Replacements in a nanobody against a bacterial DUF6966 protein, mutant by mutant

The target is a DUF6966 domain-containing protein from bacteria, and the sequence used here may be one domain of it.

Target sequence: MILRETTDILREIELLLESCKVGYAVIPKKYREELEKLSSDDSSGNQSVLSEIKRNMFAGMGSLNDVWISEDNGHVVKDEVSVNKELERLRNKLRQILENY

The site combines helix and loop surface. Met61, flanked by Gly60 and Gly62, offers a nonpolar patch. Next to it lies a polar stretch with Asn65 and Asp66, then Asn73 and His75 on a loop. Gly23 and Val26 form a further edge, and Arg91 adds positive charge. The structures and the effects described here were all computed, from models and interface scores, and none was measured in an experiment.

The binder is a nanobody, numbered sequentially along the chain shown rather than by an antibody scheme.

Starting nanobody: QVQLQESGGGLVAAGGSLRLSCAASGNTSIINATGWYRQAPGKERELVASINTRGSTDYADSVKGRFTISRDNAKNTVYLAMASLKPEDTAVYYCAAVDLNIYTYSYGPYTPKVYWGQGTQVTVSS

In the starting model, Ser50, Val98, Tyr37 and Leu47 of the nanobody rest on Met61. The side chains of Asn32 and Asn52 hydrogen-bond to the backbones of Asp66 and Asn65, and Asn52 also bonds to the Asp66 side chain. Asn101 reaches Asn73 and His75, Leu100 covers Gly62, Asp66 and Val67, and Tyr110 lies on Gly23 and Val26. This nanobody is the first template. Each mutant below is compared with the template of the moment, which changes only when a mutant is predicted to be better.

The first mutant is p.Ile31Tyr/p.Asn52Tyr, in CDR1 and CDR2. Predicted binding is strongly reduced, and the template stays. Ile31 has no steady contact with the target, whereas Asn52 holds the backbone of Asn65 and the side chain of Asp66. With both tyrosines in place, the model no longer settles on a reliable placement. A likely reason is that a bulky aromatic ring cannot stand in for the compact amide of Asn52, though the pair was only tried together.

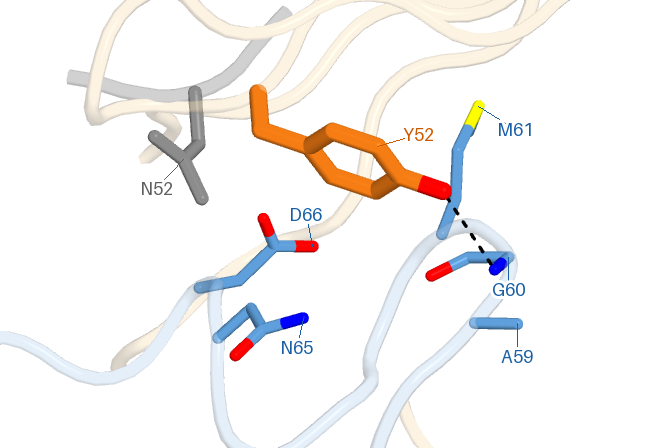
Close-up of p.Asn52Tyr, with the old side chain in gray, the new one in orange and target residues including Met61, Asn65 and Asp66 in blue. The close-ups each come from a single predicted structure, whose polar contacts are dashed; the text goes by what most predictions agree on, which may be fewer bonds.

Next comes p.Ser29Gly/p.Ser50Pro. This mutant is predicted to bind worse, so the template is kept. Ser29 in CDR1 makes no steady contact, while Ser50 in CDR2 sits against Met61. The modelled complex loses its well-defined arrangement. Proline stiffens the backbone, which may not suit CDR2 here, but the glycine at 29 could also contribute.

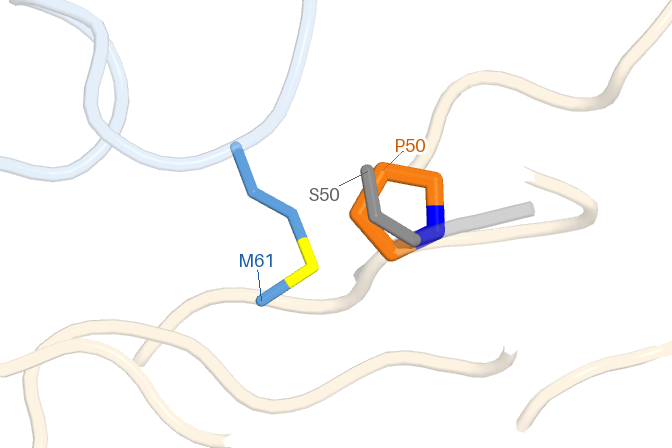
Close-up of p.Ser50Pro beside target residue Met61.

The mutant p.Ala33Gly/p.Val98Asp/p.Tyr110Thr alters three contact positions. It is predicted to destabilize the complex severely, and nothing is carried forward. In the template, Ala33 touches Asp66, Val98 covers Met61 and Gly62, and Tyr110 lies over Gly23 and Val26. None of these contacts can be placed with confidence afterwards. Putting a negative charge on the nonpolar Met61 patch is a plausible cause, although the other two replacements also remove contact surface.

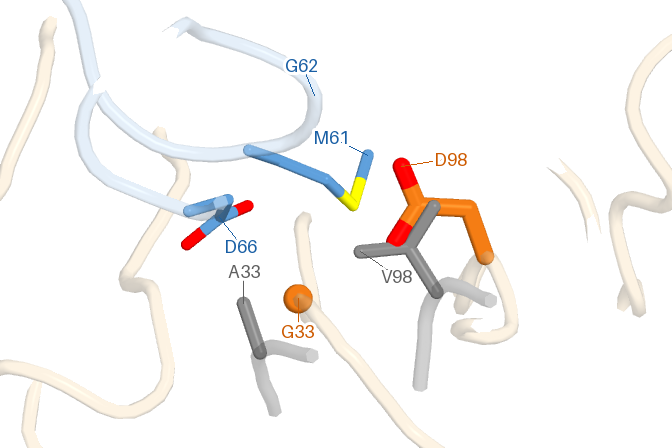
Close-up of p.Val98Asp and p.Ala33Gly near target residues Met61, Gly62 and Asp66.

Two asparagines change in p.Asn32Gly/p.Asn52Leu. The double replacement is expected to reduce affinity greatly, and the template remains. Asn32 bonds to the backbone of Asp66, while Asn52 bonds to the backbone of Asn65 and to Asp66 itself. Neither glycine nor leucine has a polar side chain to replace these bonds, which probably explains why the model loses its grip on the site. How the damage divides between the two positions is unknown.

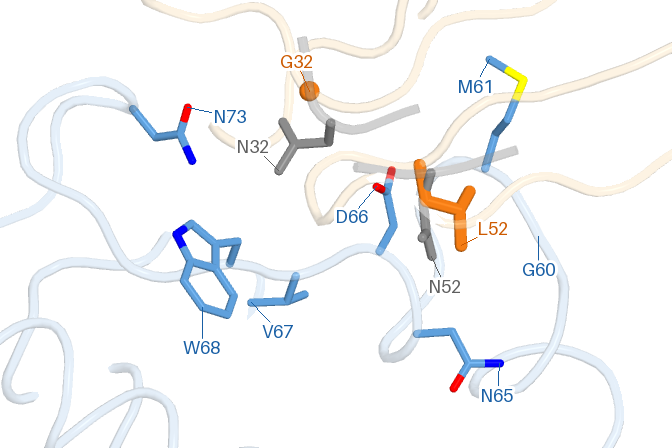
Close-up of p.Asn52Leu and p.Asn32Gly near target residues including Met61, Asn65, Asp66 and Asn73.

The mutant p.Ile31Thr/p.Gly35Leu/p.Arg54Leu follows. Its predicted binding is much reduced, and the template is retained. Ile31 has no steady contact, Gly35 only grazes Met61, and Arg54 lies near the target's Arg91, a pairing of like charges. Removing that positive charge might look attractive, yet the model finds no dependable placement. The added bulk of leucine at 35 may be responsible, but the contacts do not settle it.

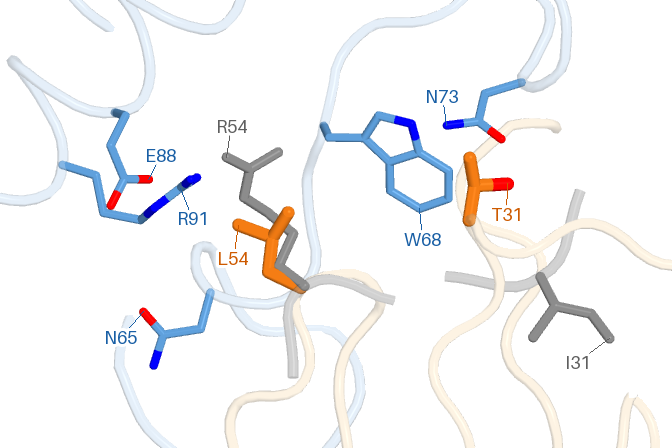
Close-up of p.Arg54Leu and p.Ile31Thr, laid onto the earlier design's pose, near target residues including Asn65, Trp68, Glu88 and Arg91.

In p.Asn32Leu/p.Ala97Val, one polar and one small residue become larger nonpolar ones. The mutant is predicted to be very harmful to binding and is not adopted. Asn32 supplies a side-chain bond to the backbone of Asp66, and Ala97 in CDR3 only skims Met61. The computed arrangement becomes unreliable. Leucine cannot make the hydrogen bond that asparagine makes, a likely contributor, though valine at 97 is not cleared.

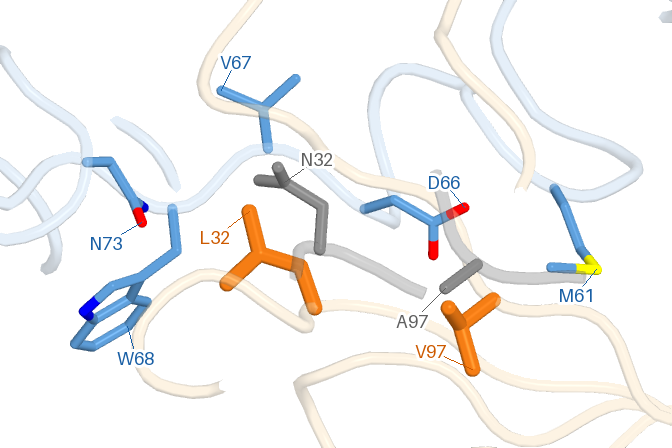
Close-up of p.Asn32Leu and p.Ala97Val near target residues including Met61, Asp66, Val67 and Asn73.

The mutant p.Thr28Ile/p.Tyr107Ser changes CDR1 and CDR3 at residues without steady target contact. Predicted binding is improved, and Ile28 and Ser107 enter the template. Neither new residue touches the target, so any effect is indirect. Nearby, the Ser29 side chain now bonds to the backbone of Asp72, and the backbones of Ser29 and Ile30 bond to Asn73. Asn101 loses its packing against Asn73, and Tyr110 loses Gly23. The added polar contacts may help, but the two replacements cannot be separated.

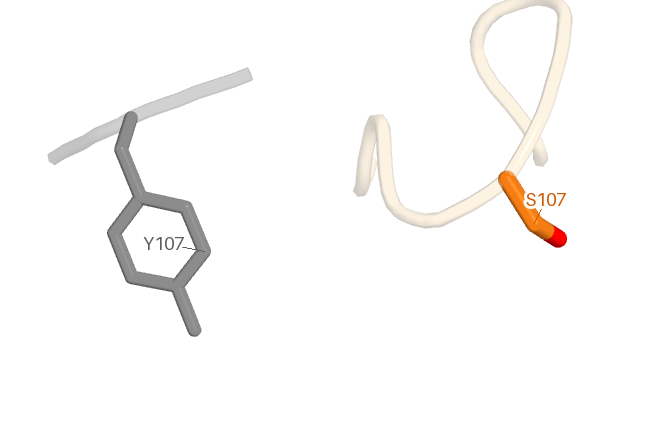
Close-up of p.Tyr107Ser, with the old binder laid onto the new pose and no target residue close enough to be drawn.

On this new template, p.Thr34Met/p.Thr53Ile exchanges two threonines for larger nonpolar residues. The mutant is predicted to bind worse, and the template does not change. Residue 34 merely brushes Met61 before and after. Residue 53 goes from a glancing touch to a real contact with Trp68, but the backbone bonds from Ser29 and Ile30 to Asn73 disappear. The contacts therefore point both ways and do not fully explain the result.

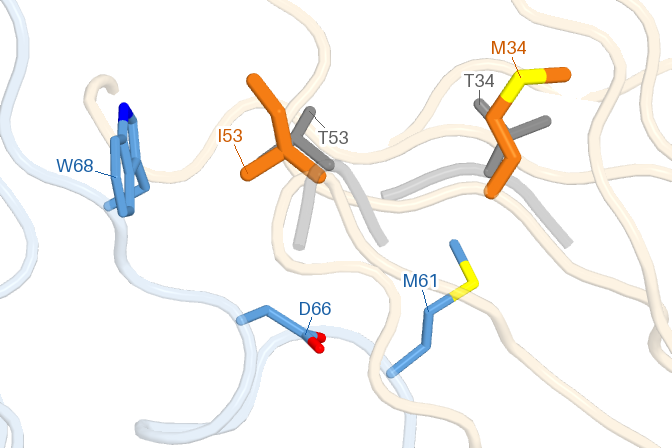
Close-up of p.Thr53Ile and p.Thr34Met near target residues Met61, Asp66 and Trp68.

Two arginines arrive in p.Gly35Arg/p.Pro109Arg. This is expected to reduce affinity sharply, so the template stands. Gly35 lies at the edge of Met61, and Pro109 in CDR3 lightly touches Lys30. The model can no longer place either region securely. A large, positively charged side chain seems a poor fit at both places, but the two positions were not tested apart.

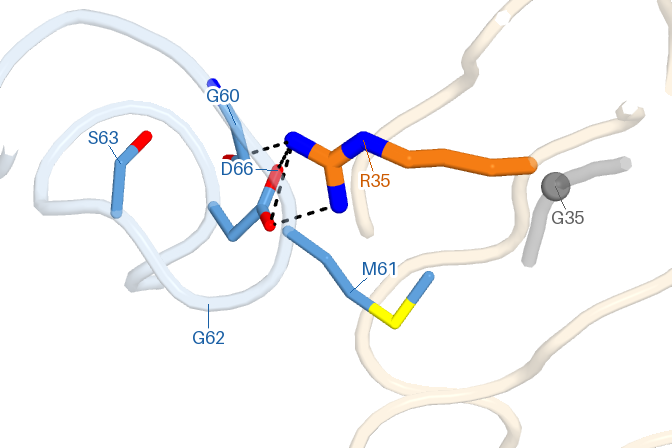
Close-up of p.Gly35Arg near target residues including Gly60, Met61, Gly62 and Asp66.

The next mutant is p.Thr34Arg/p.Gly35Ser/p.Leu100Ile. It is predicted to destabilize the complex strongly, and none of it is kept. Thr34 and Gly35 have only slight contact with Met61. Leu100 does more, with a backbone-to-backbone bond to Tyr24 and packing against Tyr24, Gly62, Asp66 and Val67. All of this becomes uncertain. Arginine at 34 brings charge towards a nonpolar methionine, one possible cause, while isoleucine at 100 keeps the nonpolar character but changes the shape.

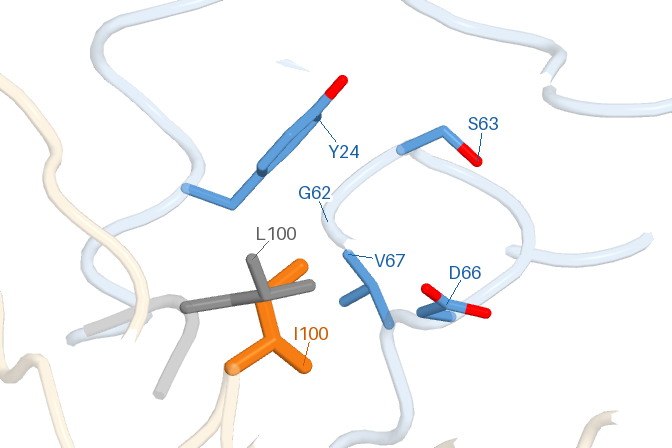
Close-up of p.Leu100Ile near target residues including Tyr24, Gly62, Asp66 and Val67.

Three contact residues change in p.Asn32Val/p.Asn101Trp/p.Tyr110Arg. Predicted binding is reduced by a large margin, and the template is unchanged. Here Asn32 bonds to Asn73, and Asn101 bonds to the backbones of Gly23 and Asn73 and to the side chains of Asn73 and His75. Tyr110 rests on Val26 and Lys30. The mutant has no trustworthy placement. Tryptophan is much larger than asparagine and is unlikely to reproduce its set of bonds, but the other replacements may matter as much.

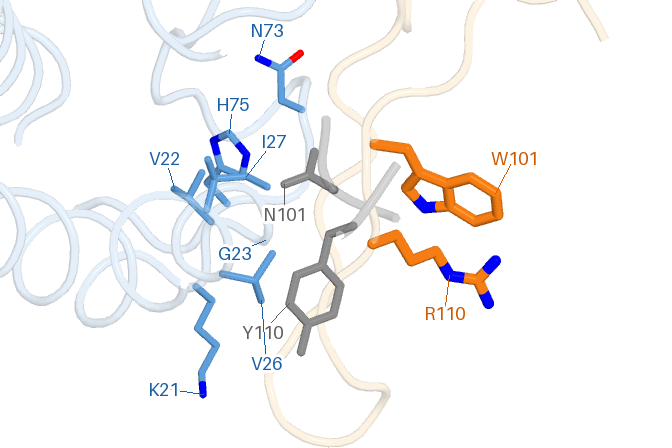
Close-up of p.Asn101Trp and p.Tyr110Arg near target residues including Gly23, Val26, Asn73 and His75.

The mutant p.Arg54Ile/p.Leu100Ile/p.Tyr103Phe comes next. It is predicted to be severely harmful, and the template is kept. In this template Arg54 forms a salt bridge with Glu88, bonds to the backbone of Asn65 and lies against Trp68, despite the nearby Arg91. Leu100 holds Tyr24 and its neighbors, and Tyr103 covers Gly23, Tyr24, Val26 and Ile27. The modelled interface loses definition. Isoleucine has no charge to pair with Glu88, which is a reasonable partial explanation.

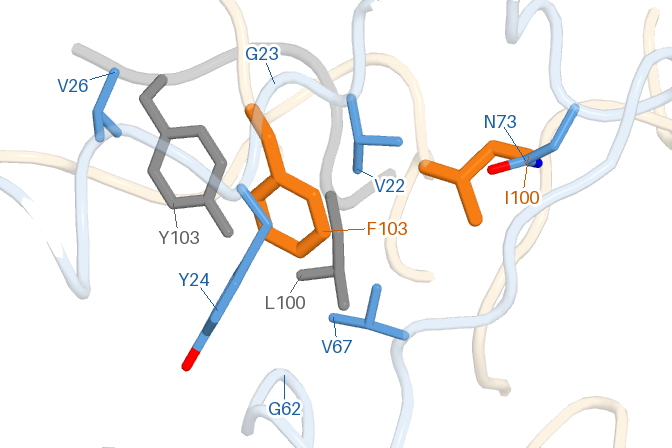
Close-up of p.Leu100Ile and p.Tyr103Phe, laid onto the earlier design's pose, near target residues including Gly23, Tyr24, Val26 and Val67.

The mutant p.Thr34Met/p.Thr53Ile/p.Pro109Thr repeats an earlier pair on the same template and adds a third replacement. It is expected to enhance affinity, so Met34, Ile53 and Thr109 join the template. Ile53 again rests on Trp68, while the bonds to Asn73 from Ser29, Ile30 and Asn32 are lost. Because the pair alone was predicted to be worse, p.Pro109Thr makes the difference in this setting. The contacts do not show why, since Thr109 has no steady contact and Pro109 barely reached Lys30.

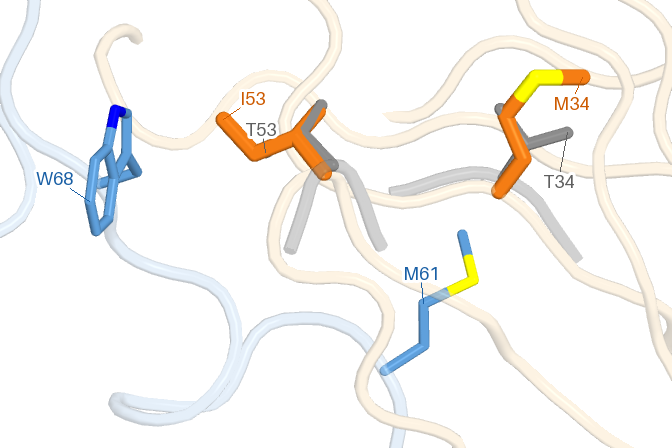
Close-up of p.Thr53Ile and p.Thr34Met near target residues Met61 and Trp68.

With p.Asn32Gln/p.Ile102Gly/p.Gly108Asp, the complex is predicted to be strongly destabilized, and the template stays. Gln32 lies against Asn73 but no longer bonds to the backbone of Asp66, and Asn101 loses its bond to the Asn73 side chain. Residue 102 has no steady contact in either version, and residue 108 only skims Lys30 in both. Glutamine carries the same amide on a longer chain, which may put it out of place. The shares of the other two replacements remain open.

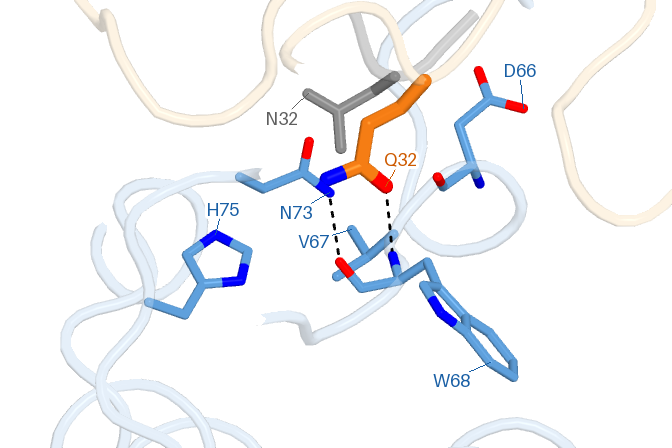
Close-up of p.Asn32Gln near target residues including Asp66, Val67, Asn73 and His75.

The mutant p.Met34Thr/p.Ile102Asn/p.Tyr105Glu returns position 34 to its original threonine and changes two CDR3 residues. It is predicted to bind better, and Thr34, Asn102 and Glu105 are carried forward. Position 34 still only grazes Met61, and positions 102 and 105 touch nothing steadily. Elsewhere, the backbones of Ser29 and Ile30 and the side chain of Asn32 bond to Asn73 again. These regained bonds may help, although the previous template improved without them, and no single replacement can take the credit.

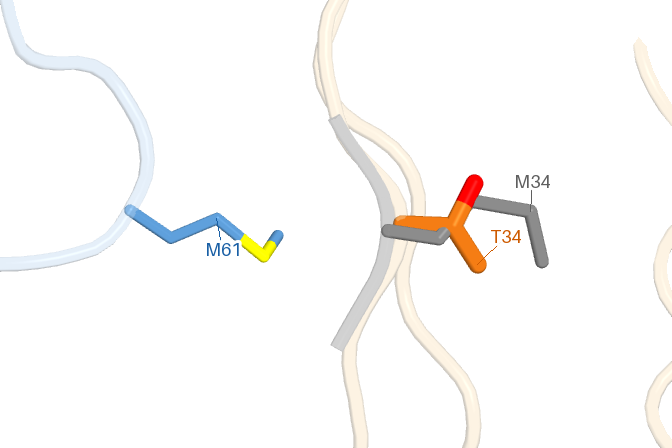
Close-up of p.Met34Thr beside target residue Met61.

In p.Asn32Asp/p.Glu105Tyr/p.Lys113Tyr, position 105 goes back to its starting residue. Predicted binding is reduced, and the template is retained. Asp32 keeps a bond to Asn73 but loses the bond to the Asp66 backbone and the packing on that residue. The backbone bonds from Ser29 and Ile30 to Asn73 also vanish, while Leu100 gains contact with Val67. Asp32 places a negative charge near the target's negative Asp66, a probable drawback. Positions 105 and 113 make no steady contact, so their part is unclear.

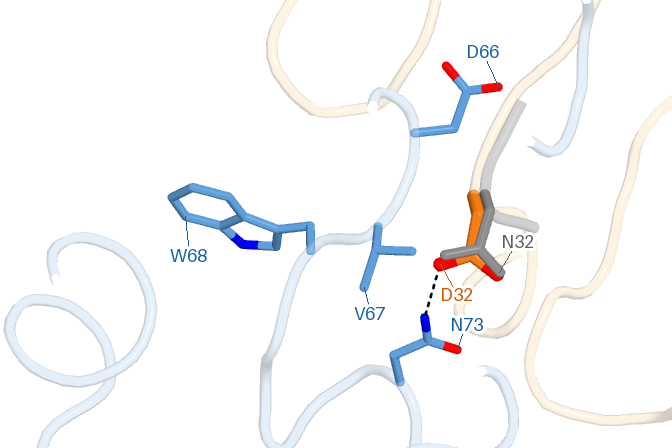
Close-up of p.Asn32Asp near target residues Asp66, Val67, Trp68 and Asn73.

The mutant p.Ala33Ser/p.Ile53Leu/p.Leu100Tyr is predicted to bind far worse, and the template holds. Ser33 gains a bond to Asp66 but loses Met61. Leu53 only brushes Trp68 and Asn73, where Ile53 packed firmly. Tyr100 keeps the backbone bond to Tyr24 and adds one to Asn73, but gives up the packing on Tyr24, Gly62 and Asp66. Bonds from Ser29 and Ile30 to Asn73, and from Asn32 to the Asp66 backbone, also go. The new polar contacts apparently do not repay the lost packing.

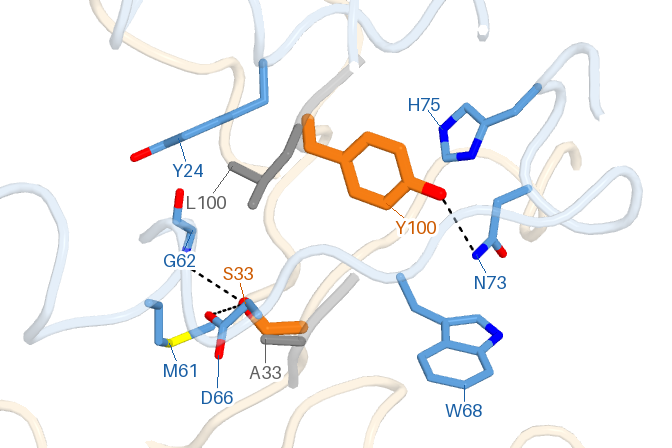
Close-up of p.Leu100Tyr and p.Ala33Ser near target residues including Tyr24, Met61, Asp66 and Asn73.

The mutant p.Ser29Asp/p.Arg54Lys/p.Leu100Phe is expected to reduce affinity heavily, and it is not adopted. Ser29 bonds to the backbone of Asp72 and, through its own backbone, to Asn73. Arg54 pairs with Glu88, bonds to the Asn65 backbone and packs on Trp68 and Arg91. Leu100 lies on Tyr24, Gly62 and Asp66. The model loses a dependable placement for all three. An aspartate at 29 would bring negative charge near Asp72, a possible reason, but lysine and phenylalanine may also be at fault.

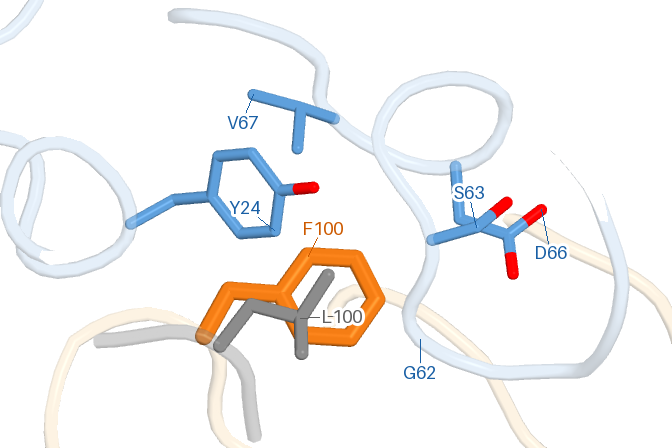
Close-up of p.Leu100Phe near target residues including Tyr24, Gly62, Asp66 and Val67.

The best nanobody overall is therefore the one reached with p.Met34Thr/p.Ile102Asn/p.Tyr105Glu. Relative to the start it carries p.Thr28Ile, p.Thr53Ile, p.Ile102Asn, p.Tyr105Glu, p.Tyr107Ser and p.Pro109Thr. Its predicted binding is greatly improved over the starting nanobody, and its modelled interface is confident.

Final nanobody: QVQLQESGGGLVAAGGSLRLSCAASGNISIINATGWYRQAPGKERELVASINIRGSTDYADSVKGRFTISRDNAKNTVYLAMASLKPEDTAVYYCAAVDLNNYTESSGTYTPKVYWGQGTQVTVSS

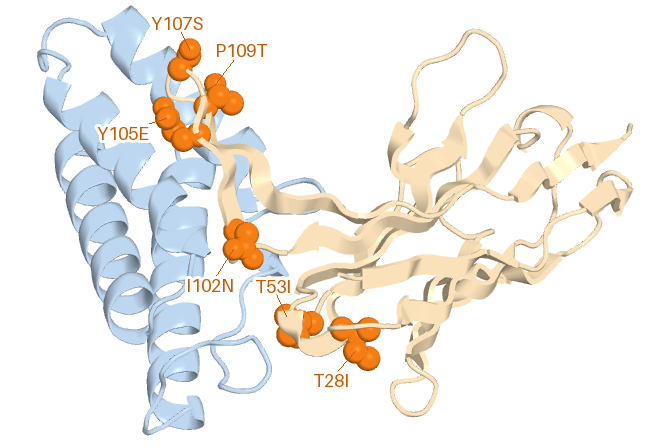
The whole final complex, with the target in pale blue, the binder in pale orange and the side chains that differ from the start as orange spheres.

What does this target want from a binder? The predictions favor compact amides facing its polar stretch. Asn32 and Asn52 serve Asn65, Asp66 and Asn73, and every replacement tried at either position came out worse, though always with companions. Asn101, which serves Gly23, Asn73 and His75, was replaced only once, also in company.

Around Met61, the predictions favor small or nonpolar residues: Ala33, Ser50 and Val98, with Tyr37 and Leu47 never varied. Gly35 is best left alone, since leucine, arginine and serine there all appeared in much worse mutants. Leu100 suits the surface of Tyr24, Gly62 and Asp66. Isoleucine, tyrosine and phenylalanine all featured in poor combinations. Tyr103 and Tyr110 supply aromatic cover over Gly23, Tyr24, Val26, Ile27 and Lys30.

At position 54, arginine is favored for its reach to Glu88, Asn65 and Trp68, even with Arg91 close by. Leucine, isoleucine and lysine all came with large predicted losses. At position 53, isoleucine gives Trp68 a nonpolar partner, but its benefit depended on the accompanying p.Pro109Thr.

The things to avoid are added negative charge near Asp66 and Asp72, charge against Met61, and proline at position 50, each a cautious lesson because the replacements came in groups. Finally, positions with little or no target contact, such as 28, 102, 105, 107 and 109, are still worth exploring: all the replacements kept there belong to mutants predicted to be better, for reasons the contacts do not reveal.